# A nanobody against glyoxalase, substitution by substitution

The surface this nanobody covers is a patch of strands and neighbouring loops on a glyoxalase from Hyphomonadaceae. It offers aromatic rings and methionines, charged side chains, and backbone groups free to form hydrogen bonds. All structures and binding outcomes here come from computation, and none has been measured.

The target sequence: MIGYQMVGTNDVHKAVEFYNQLMPVLGAKPAMKFGEHGQGYAFASGQLFAVNTPGNKEPATIGNGQMTAFKVDSPEIVAAAHAKALELGGTCEGEPGPRGEFGDFSYFRDLDGNKLAVFYMKG

The starting nanobody: EVQLVESGGGLVQPGRSLTLSCAASGFEIIGFYVGWYRQAPGKQRELVAAILGSDPTYADSVKGRFTISRDNAKNSIYLQMNSLRPEDTALYYCAALSLYNGEIYWGQGTQVTVSS

In the starting model, binder residues Tyr33, Tyr37, Ala50, Ala95, Leu97 and Ile104 gather around the target's Phe102, while the binder's CDR3 loop reaches toward target Tyr107 and Lys115. Numbering is sequential along each chain and follows no antibody scheme. Each candidate is made from, and compared with, the best design so far, called the incumbent.

## Y100Q

Does Y100Q make a better binder, a worse one, or an equivalent? A worse one, by prediction. In CDR3, the binder's Tyr100 lies against target Gly65, Met67 and Lys115, with a backbone hydrogen bond to that lysine. With glutamine, the model finds no reliable pose. The narrower, polar side chain probably cannot replace the ring's broad packing surface.

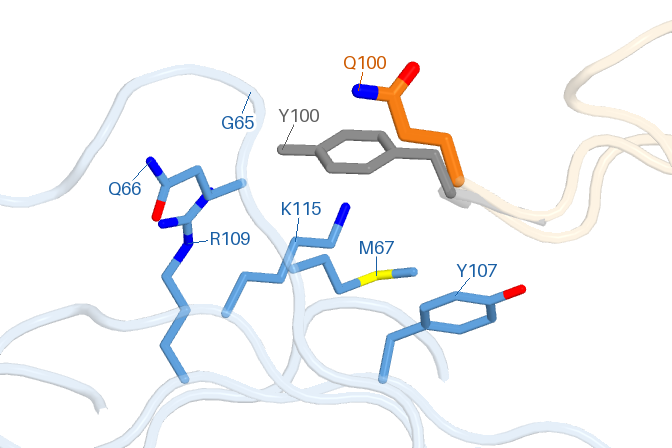
Y100Q near target Gly65, Met67 and Lys115, with the old side chain in gray, the new one in orange and target residues in blue. The close-ups each come from a single predicted structure, whose polar contacts are dashed; a bond that most other predictions lack is treated as absent in the text.

## Y33D

What should we expect of Y33D for target engagement? Much weaker engagement is predicted. The binder's Tyr33, in CDR1, rests on target Phe102 and Met121, and the aspartate variant cannot be placed with confidence. A short, charged side chain is likely to be costly beside these nonpolar groups, shedding water without gaining a partner.

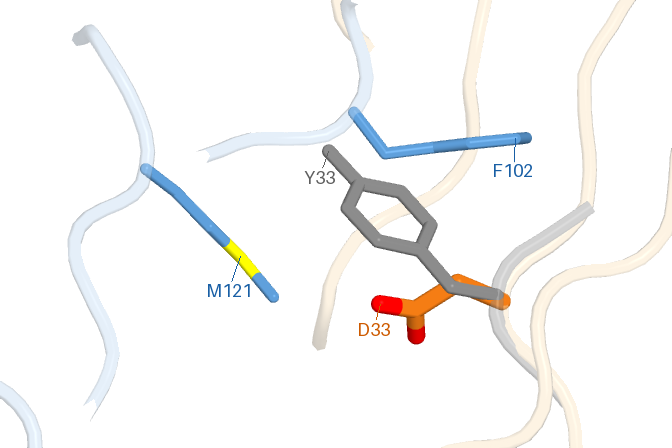
Y33D laid onto the incumbent's pose, beside target Phe102 and Met121.

## L99F/N101Y

How would L99F/N101Y change engagement? It weakens the predicted engagement. In CDR3, binder Leu99 hydrogen-bonds through its backbone to target Tyr107, while binder Asn101 only grazes target Tyr107 and Lys115. With both made aromatic, the pose is uncertain. The added bulk may disturb the loop, but neither substitution can be blamed separately.

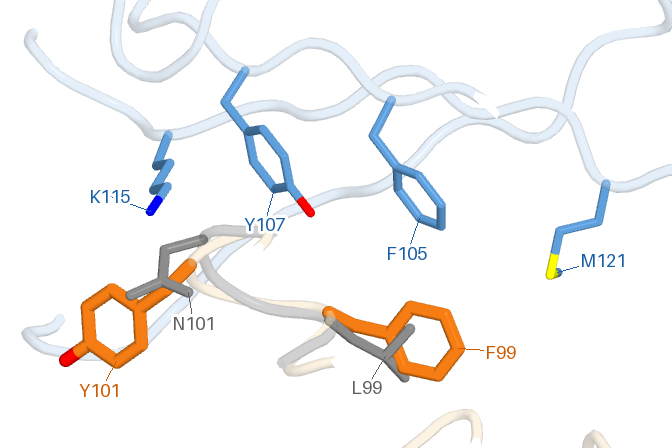
L99F/N101Y with target Phe105, Tyr107, Lys115 and Met121.

## Y33M/Y100H

Is Y33M/Y100H an upgrade? No, it is a predicted downgrade. The binder gives up the tyrosine touching target Phe102 and Met121 along with the one touching target Gly65, Met67 and Lys115, and no dependable arrangement emerges. Histidine's smaller, more polar ring may echo the trouble with glutamine, though this pair cannot tell us what methionine contributes.

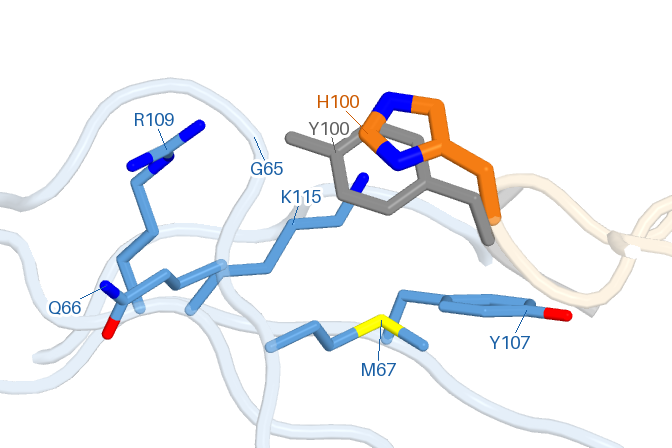
The Y100H substitution near target Gly65, Met67 and Lys115.

## S54E

Does S54E improve binding? No, it makes predicted binding worse. The binder's Ser54, in CDR2, has no steady contact with the target, yet glutamate here leaves the complex poorly defined. The contacts do not explain this result. The starting design remains the incumbent.

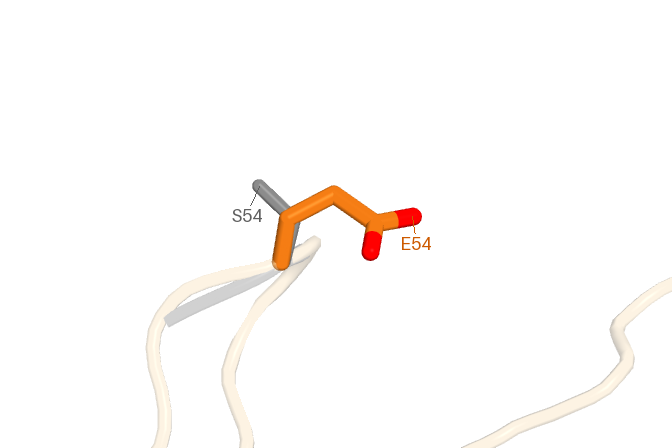
S54E, with no target residue close enough to be drawn.

## T57R

Would T57R be a step backward? No, the model makes it a step forward. The binder's Thr57, in CDR2, makes no lasting contact, whereas arginine hydrogen-bonds to the backbone of target Glu101 and Phe102. Its length and hydrogen-bond donors probably let it hold a loop that threonine cannot reach. T57R is carried forward.

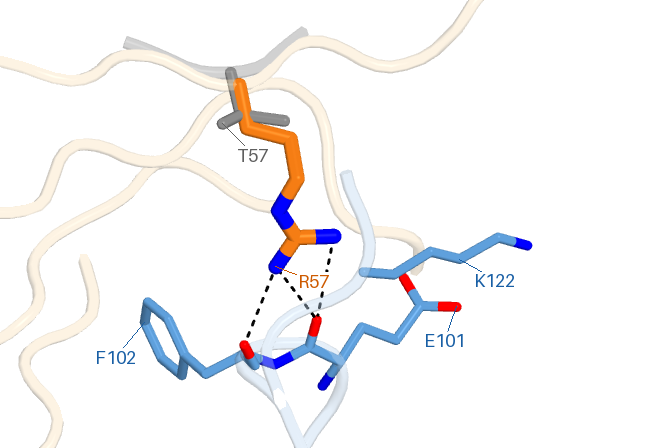
T57R with target Glu101, Phe102 and Lys122.

## G35K

How do we rate G35K: better, worse, or equivalent? Far worse, as computed. The binder's Gly35, in CDR1, just brushes target Phe102, and with lysine no convincing pose remains. Having no side chain, glycine probably leaves room for the target's ring, room that a long, charged lysine would invade.

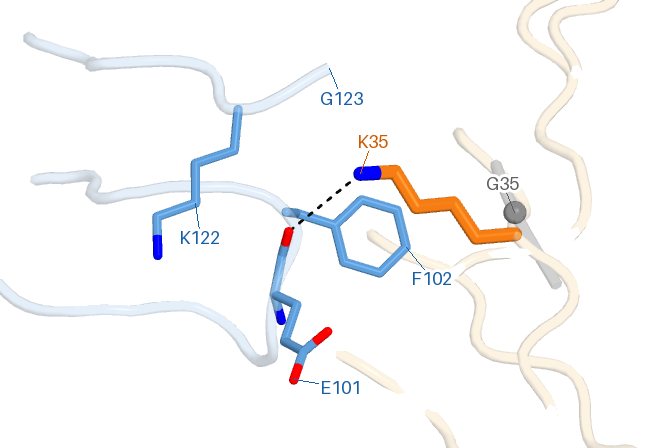
G35K with target Glu101, Phe102, Lys122 and Gly123.

## L99H

What follows from L99H for target engagement? Engagement is expected to be much weaker. The binder's Leu99 bonds to target Tyr107 through its backbone, which histidine could do in principle, yet the variant has no trustworthy pose. Leucine may help shape CDR3, although the contact alone does not account for so large a loss.

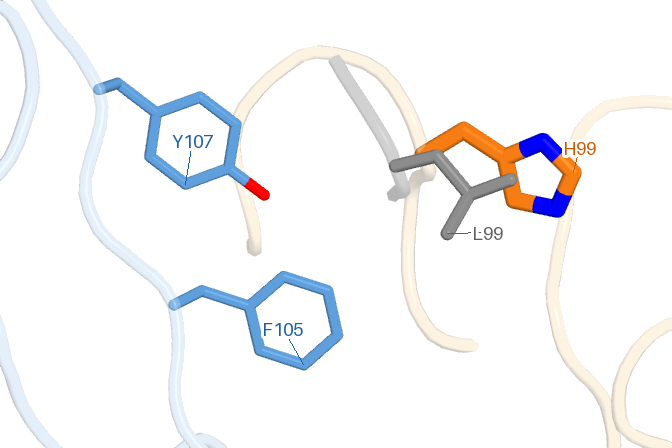
L99H beside target Phe105 and Tyr107.

## A95F

What would A95F do to the binder's hold? It greatly weakens the modelled hold. The binder's Ala95, at the base of CDR3, already touches target Phe102, and with phenylalanine the docking becomes uncertain. Aromatic rings often pack well together, but where a methyl group already reaches the target, a whole ring probably gets in the way.

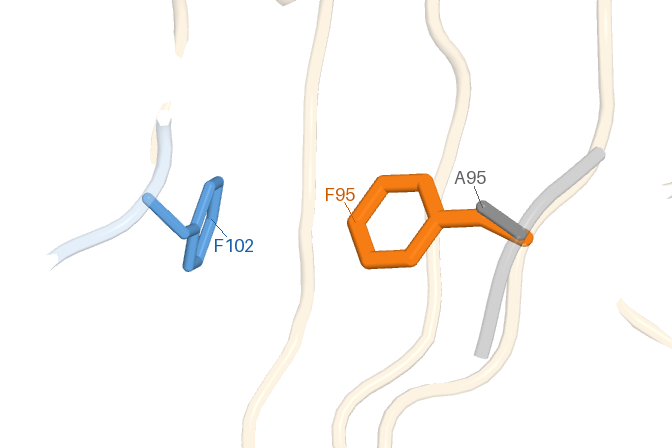
A95F beside target Phe102.

## Y100L

Does Y100L count as an upgrade? No, the prediction is a large downgrade. The contacts of binder Tyr100 with target Gly65, Met67 and Lys115 give way to an unresolved pose. Since both polar glutamine and nonpolar leucine fall short, the site seems to favor tyrosine's size and flat shape over greasiness alone.

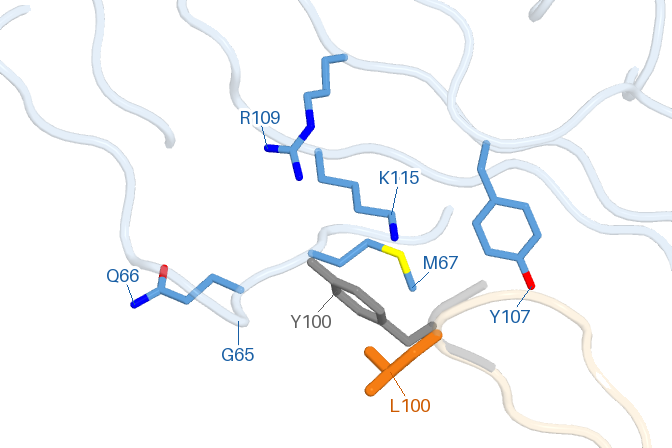
Y100L near target Gly65, Met67 and Lys115.

## L97V/L99I

Is binding improved by L97V/L99I? No, computed binding is far worse. In CDR3, binder Leu97 nestles against target Arg99, Phe102 and Phe105, and binder Leu99 bonds to target Tyr107. The variant has no secure placement. Both new side chains branch next to the backbone, which may strain the loop, and valine also shortens the reach. Their shares of the loss cannot be separated.

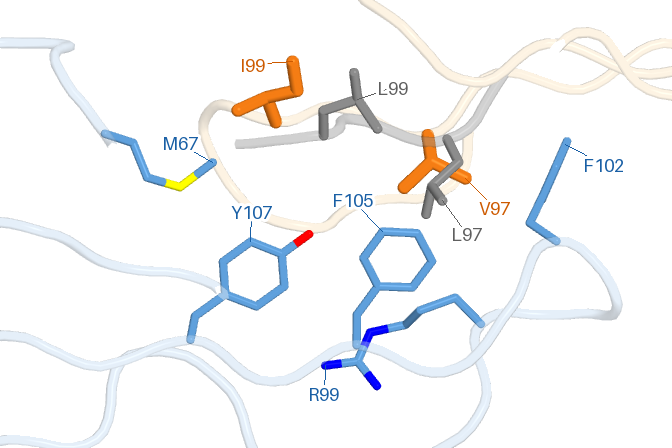
L97V/L99I laid onto the incumbent's pose, with target Arg99, Phe102, Phe105 and Tyr107.

## L97Q

Would L97Q set this binder back? Yes, predicted binding worsens sharply. The binder's Leu97 sits against target Arg99 and the rings of Phe102 and Phe105, and glutamine yields no credible complex. It has enough length, so the likelier problem is a polar amide in a largely nonpolar spot.

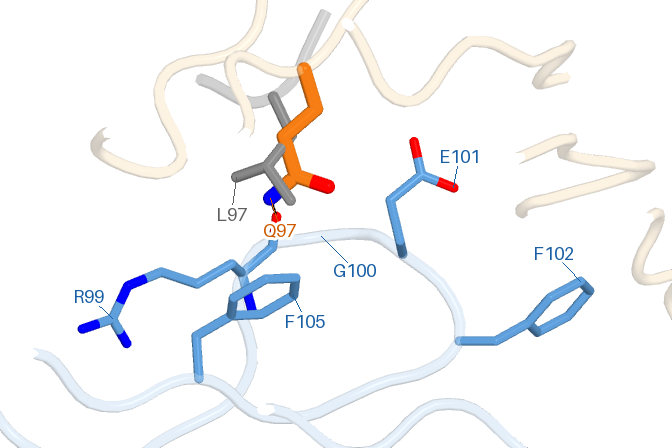
L97Q with target Arg99, Phe102 and Phe105.

## R57Q

Is the R57Q binder better, worse, or equivalent? Worse, according to the model. Where binder Arg57 hydrogen-bonds to the backbone of target Glu101 and Phe102, glutamine merely skims those residues and Lys122. The backbone bond from binder Gly102 to target Arg99 also disappears. Glutamine can donate hydrogen bonds, but it seems to lack the necessary reach or charge.

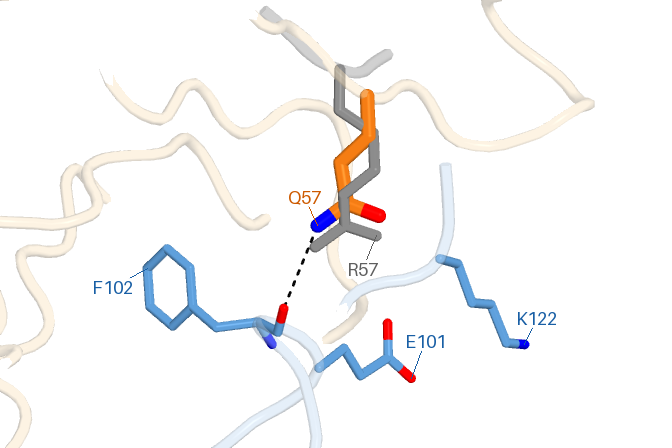
R57Q with target Glu101, Phe102 and Lys122.

## Y33M/L97M

What does Y33M/L97M mean for target engagement? Stronger engagement is predicted. Both binder positions keep their partners: Met33 touches target Phe102 and Met121, and Met97 touches target Arg99, Phe102 and Phe105. Elsewhere, binder Leu52 gains contact with target Phe119 and binder Asp55 forms a salt bridge with target Lys71, although binder Gly102 loses its backbone bond to target Arg99.

Flexible, nonpolar methionines may let the surfaces settle together differently, but neither earns the credit alone. Y33M also appears in the losing pair with Y100H, which now casts more suspicion on the histidine. Both methionines join Arg57 in the incumbent.

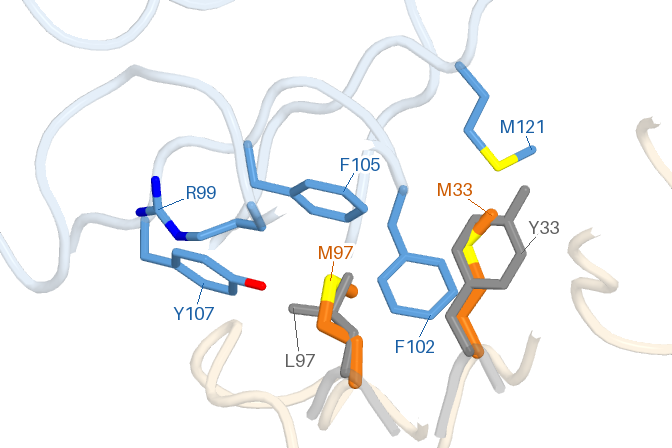
Y33M/L97M with target Arg99, Phe102, Phe105 and Met121.

## S98R

How would S98R alter engagement? It strengthens the computed engagement. In the binder's CDR3, serine and arginine alike make only glancing contact with target Tyr107, so the contacts do not explain the gain. An effect on loop shape or longer-range electrostatics is possible. S98R is carried forward.

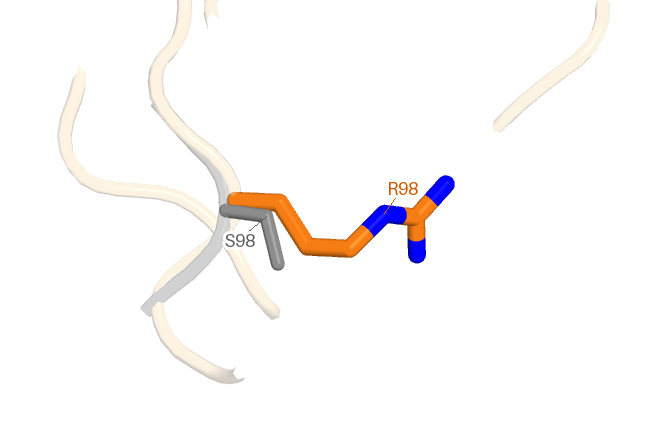
S98R, with no target residue near enough to be drawn.

## M33L

Is M33L an upgrade? No, it is more of a sidegrade in the prediction. Leucine at binder position 33 keeps methionine's contacts with target Phe102 and Met121 and adds Phe105. Binder Leu47 also meets target Phe102, and binder Arg57 bonds to the backbone of target Met121. Extra contacts need not mean a better design, and either nonpolar side chain seems to serve. The incumbent keeps Met33.

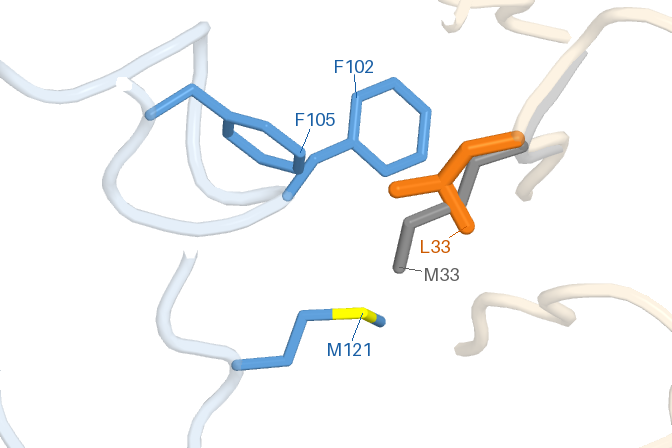
M33L with target Phe102, Phe105 and Met121.

## R57G

Does R57G improve binding? No, it makes predicted binding far worse. In this incumbent, binder Arg57 has different partners than before: it hydrogen-bonds to the backbone of target Gly123 and lies near the like charge of target Lys71. Glycine keeps no steady contact. Arginine's bonding apparently outweighs any repulsion, and glycine may also loosen CDR2.

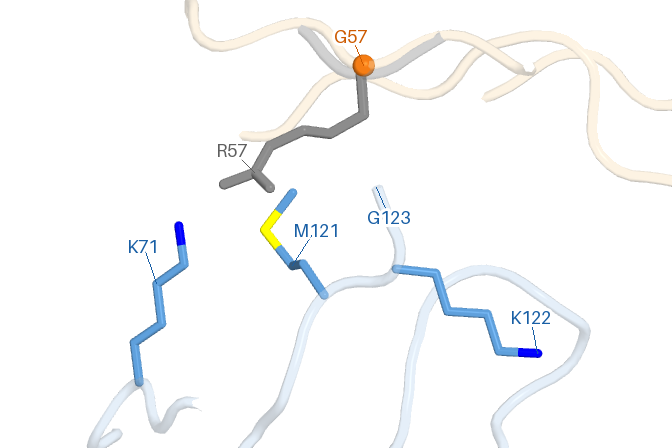
R57G with target Lys71, Met121, Lys122 and Gly123.

## Y33M/T57R/L97M/S98R

The best design of the series carries Y33M/T57R/L97M/S98R. It is predicted to bind far better than the start, and its interface is modelled with confidence.

Its sequence: EVQLVESGGGLVQPGRSLTLSCAASGFEIIGFMVGWYRQAPGKQRELVAAILGSDPRYADSVKGRFTISRDNAKNSIYLQMNSLRPEDTALYYCAAMRLYNGEIYWGQGTQVTVSS

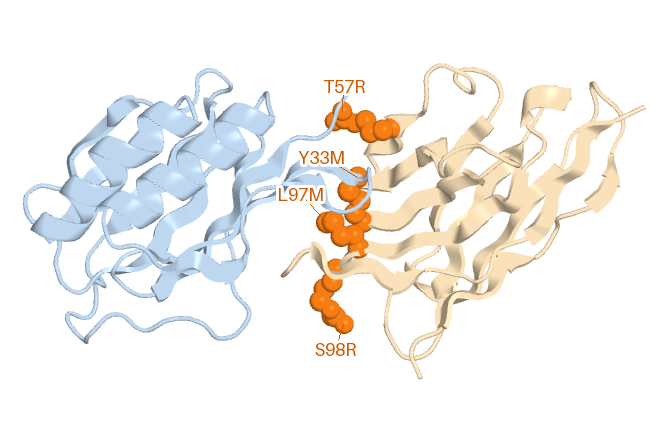
The whole final complex, with the target in pale blue, the binder in pale orange and the side chains that differ from the start as orange spheres.

What, then, does this target want from a binder? The predictions favor a mostly nonpolar cradle for target Phe102, built from binder Met33, Tyr37, Ala50, Ala95, Met97 and Ile104. Methionines at binder positions 33 and 97 do well together, and leucine serves about equally at 33. The binder's Gly35 and Ala95 are best left small, presumably to make room for the ring.

Around that cradle, the predictions favor keeping binder Leu99, whose backbone bonds to target Tyr107, and binder Tyr100, which lies on target Gly65, Met67 and Lys115. They favor arginine at binder position 57, where it reaches the target's backbone, and at 98, for reasons the contacts leave open.

On the binder, they disfavor aspartate at 33, a polar amide at 97, bulk at 35 or 95, and the shorter replacements tried at 57 and 100. They also count against glutamate at 54, a reminder that a position without a steady contact is not necessarily free to change.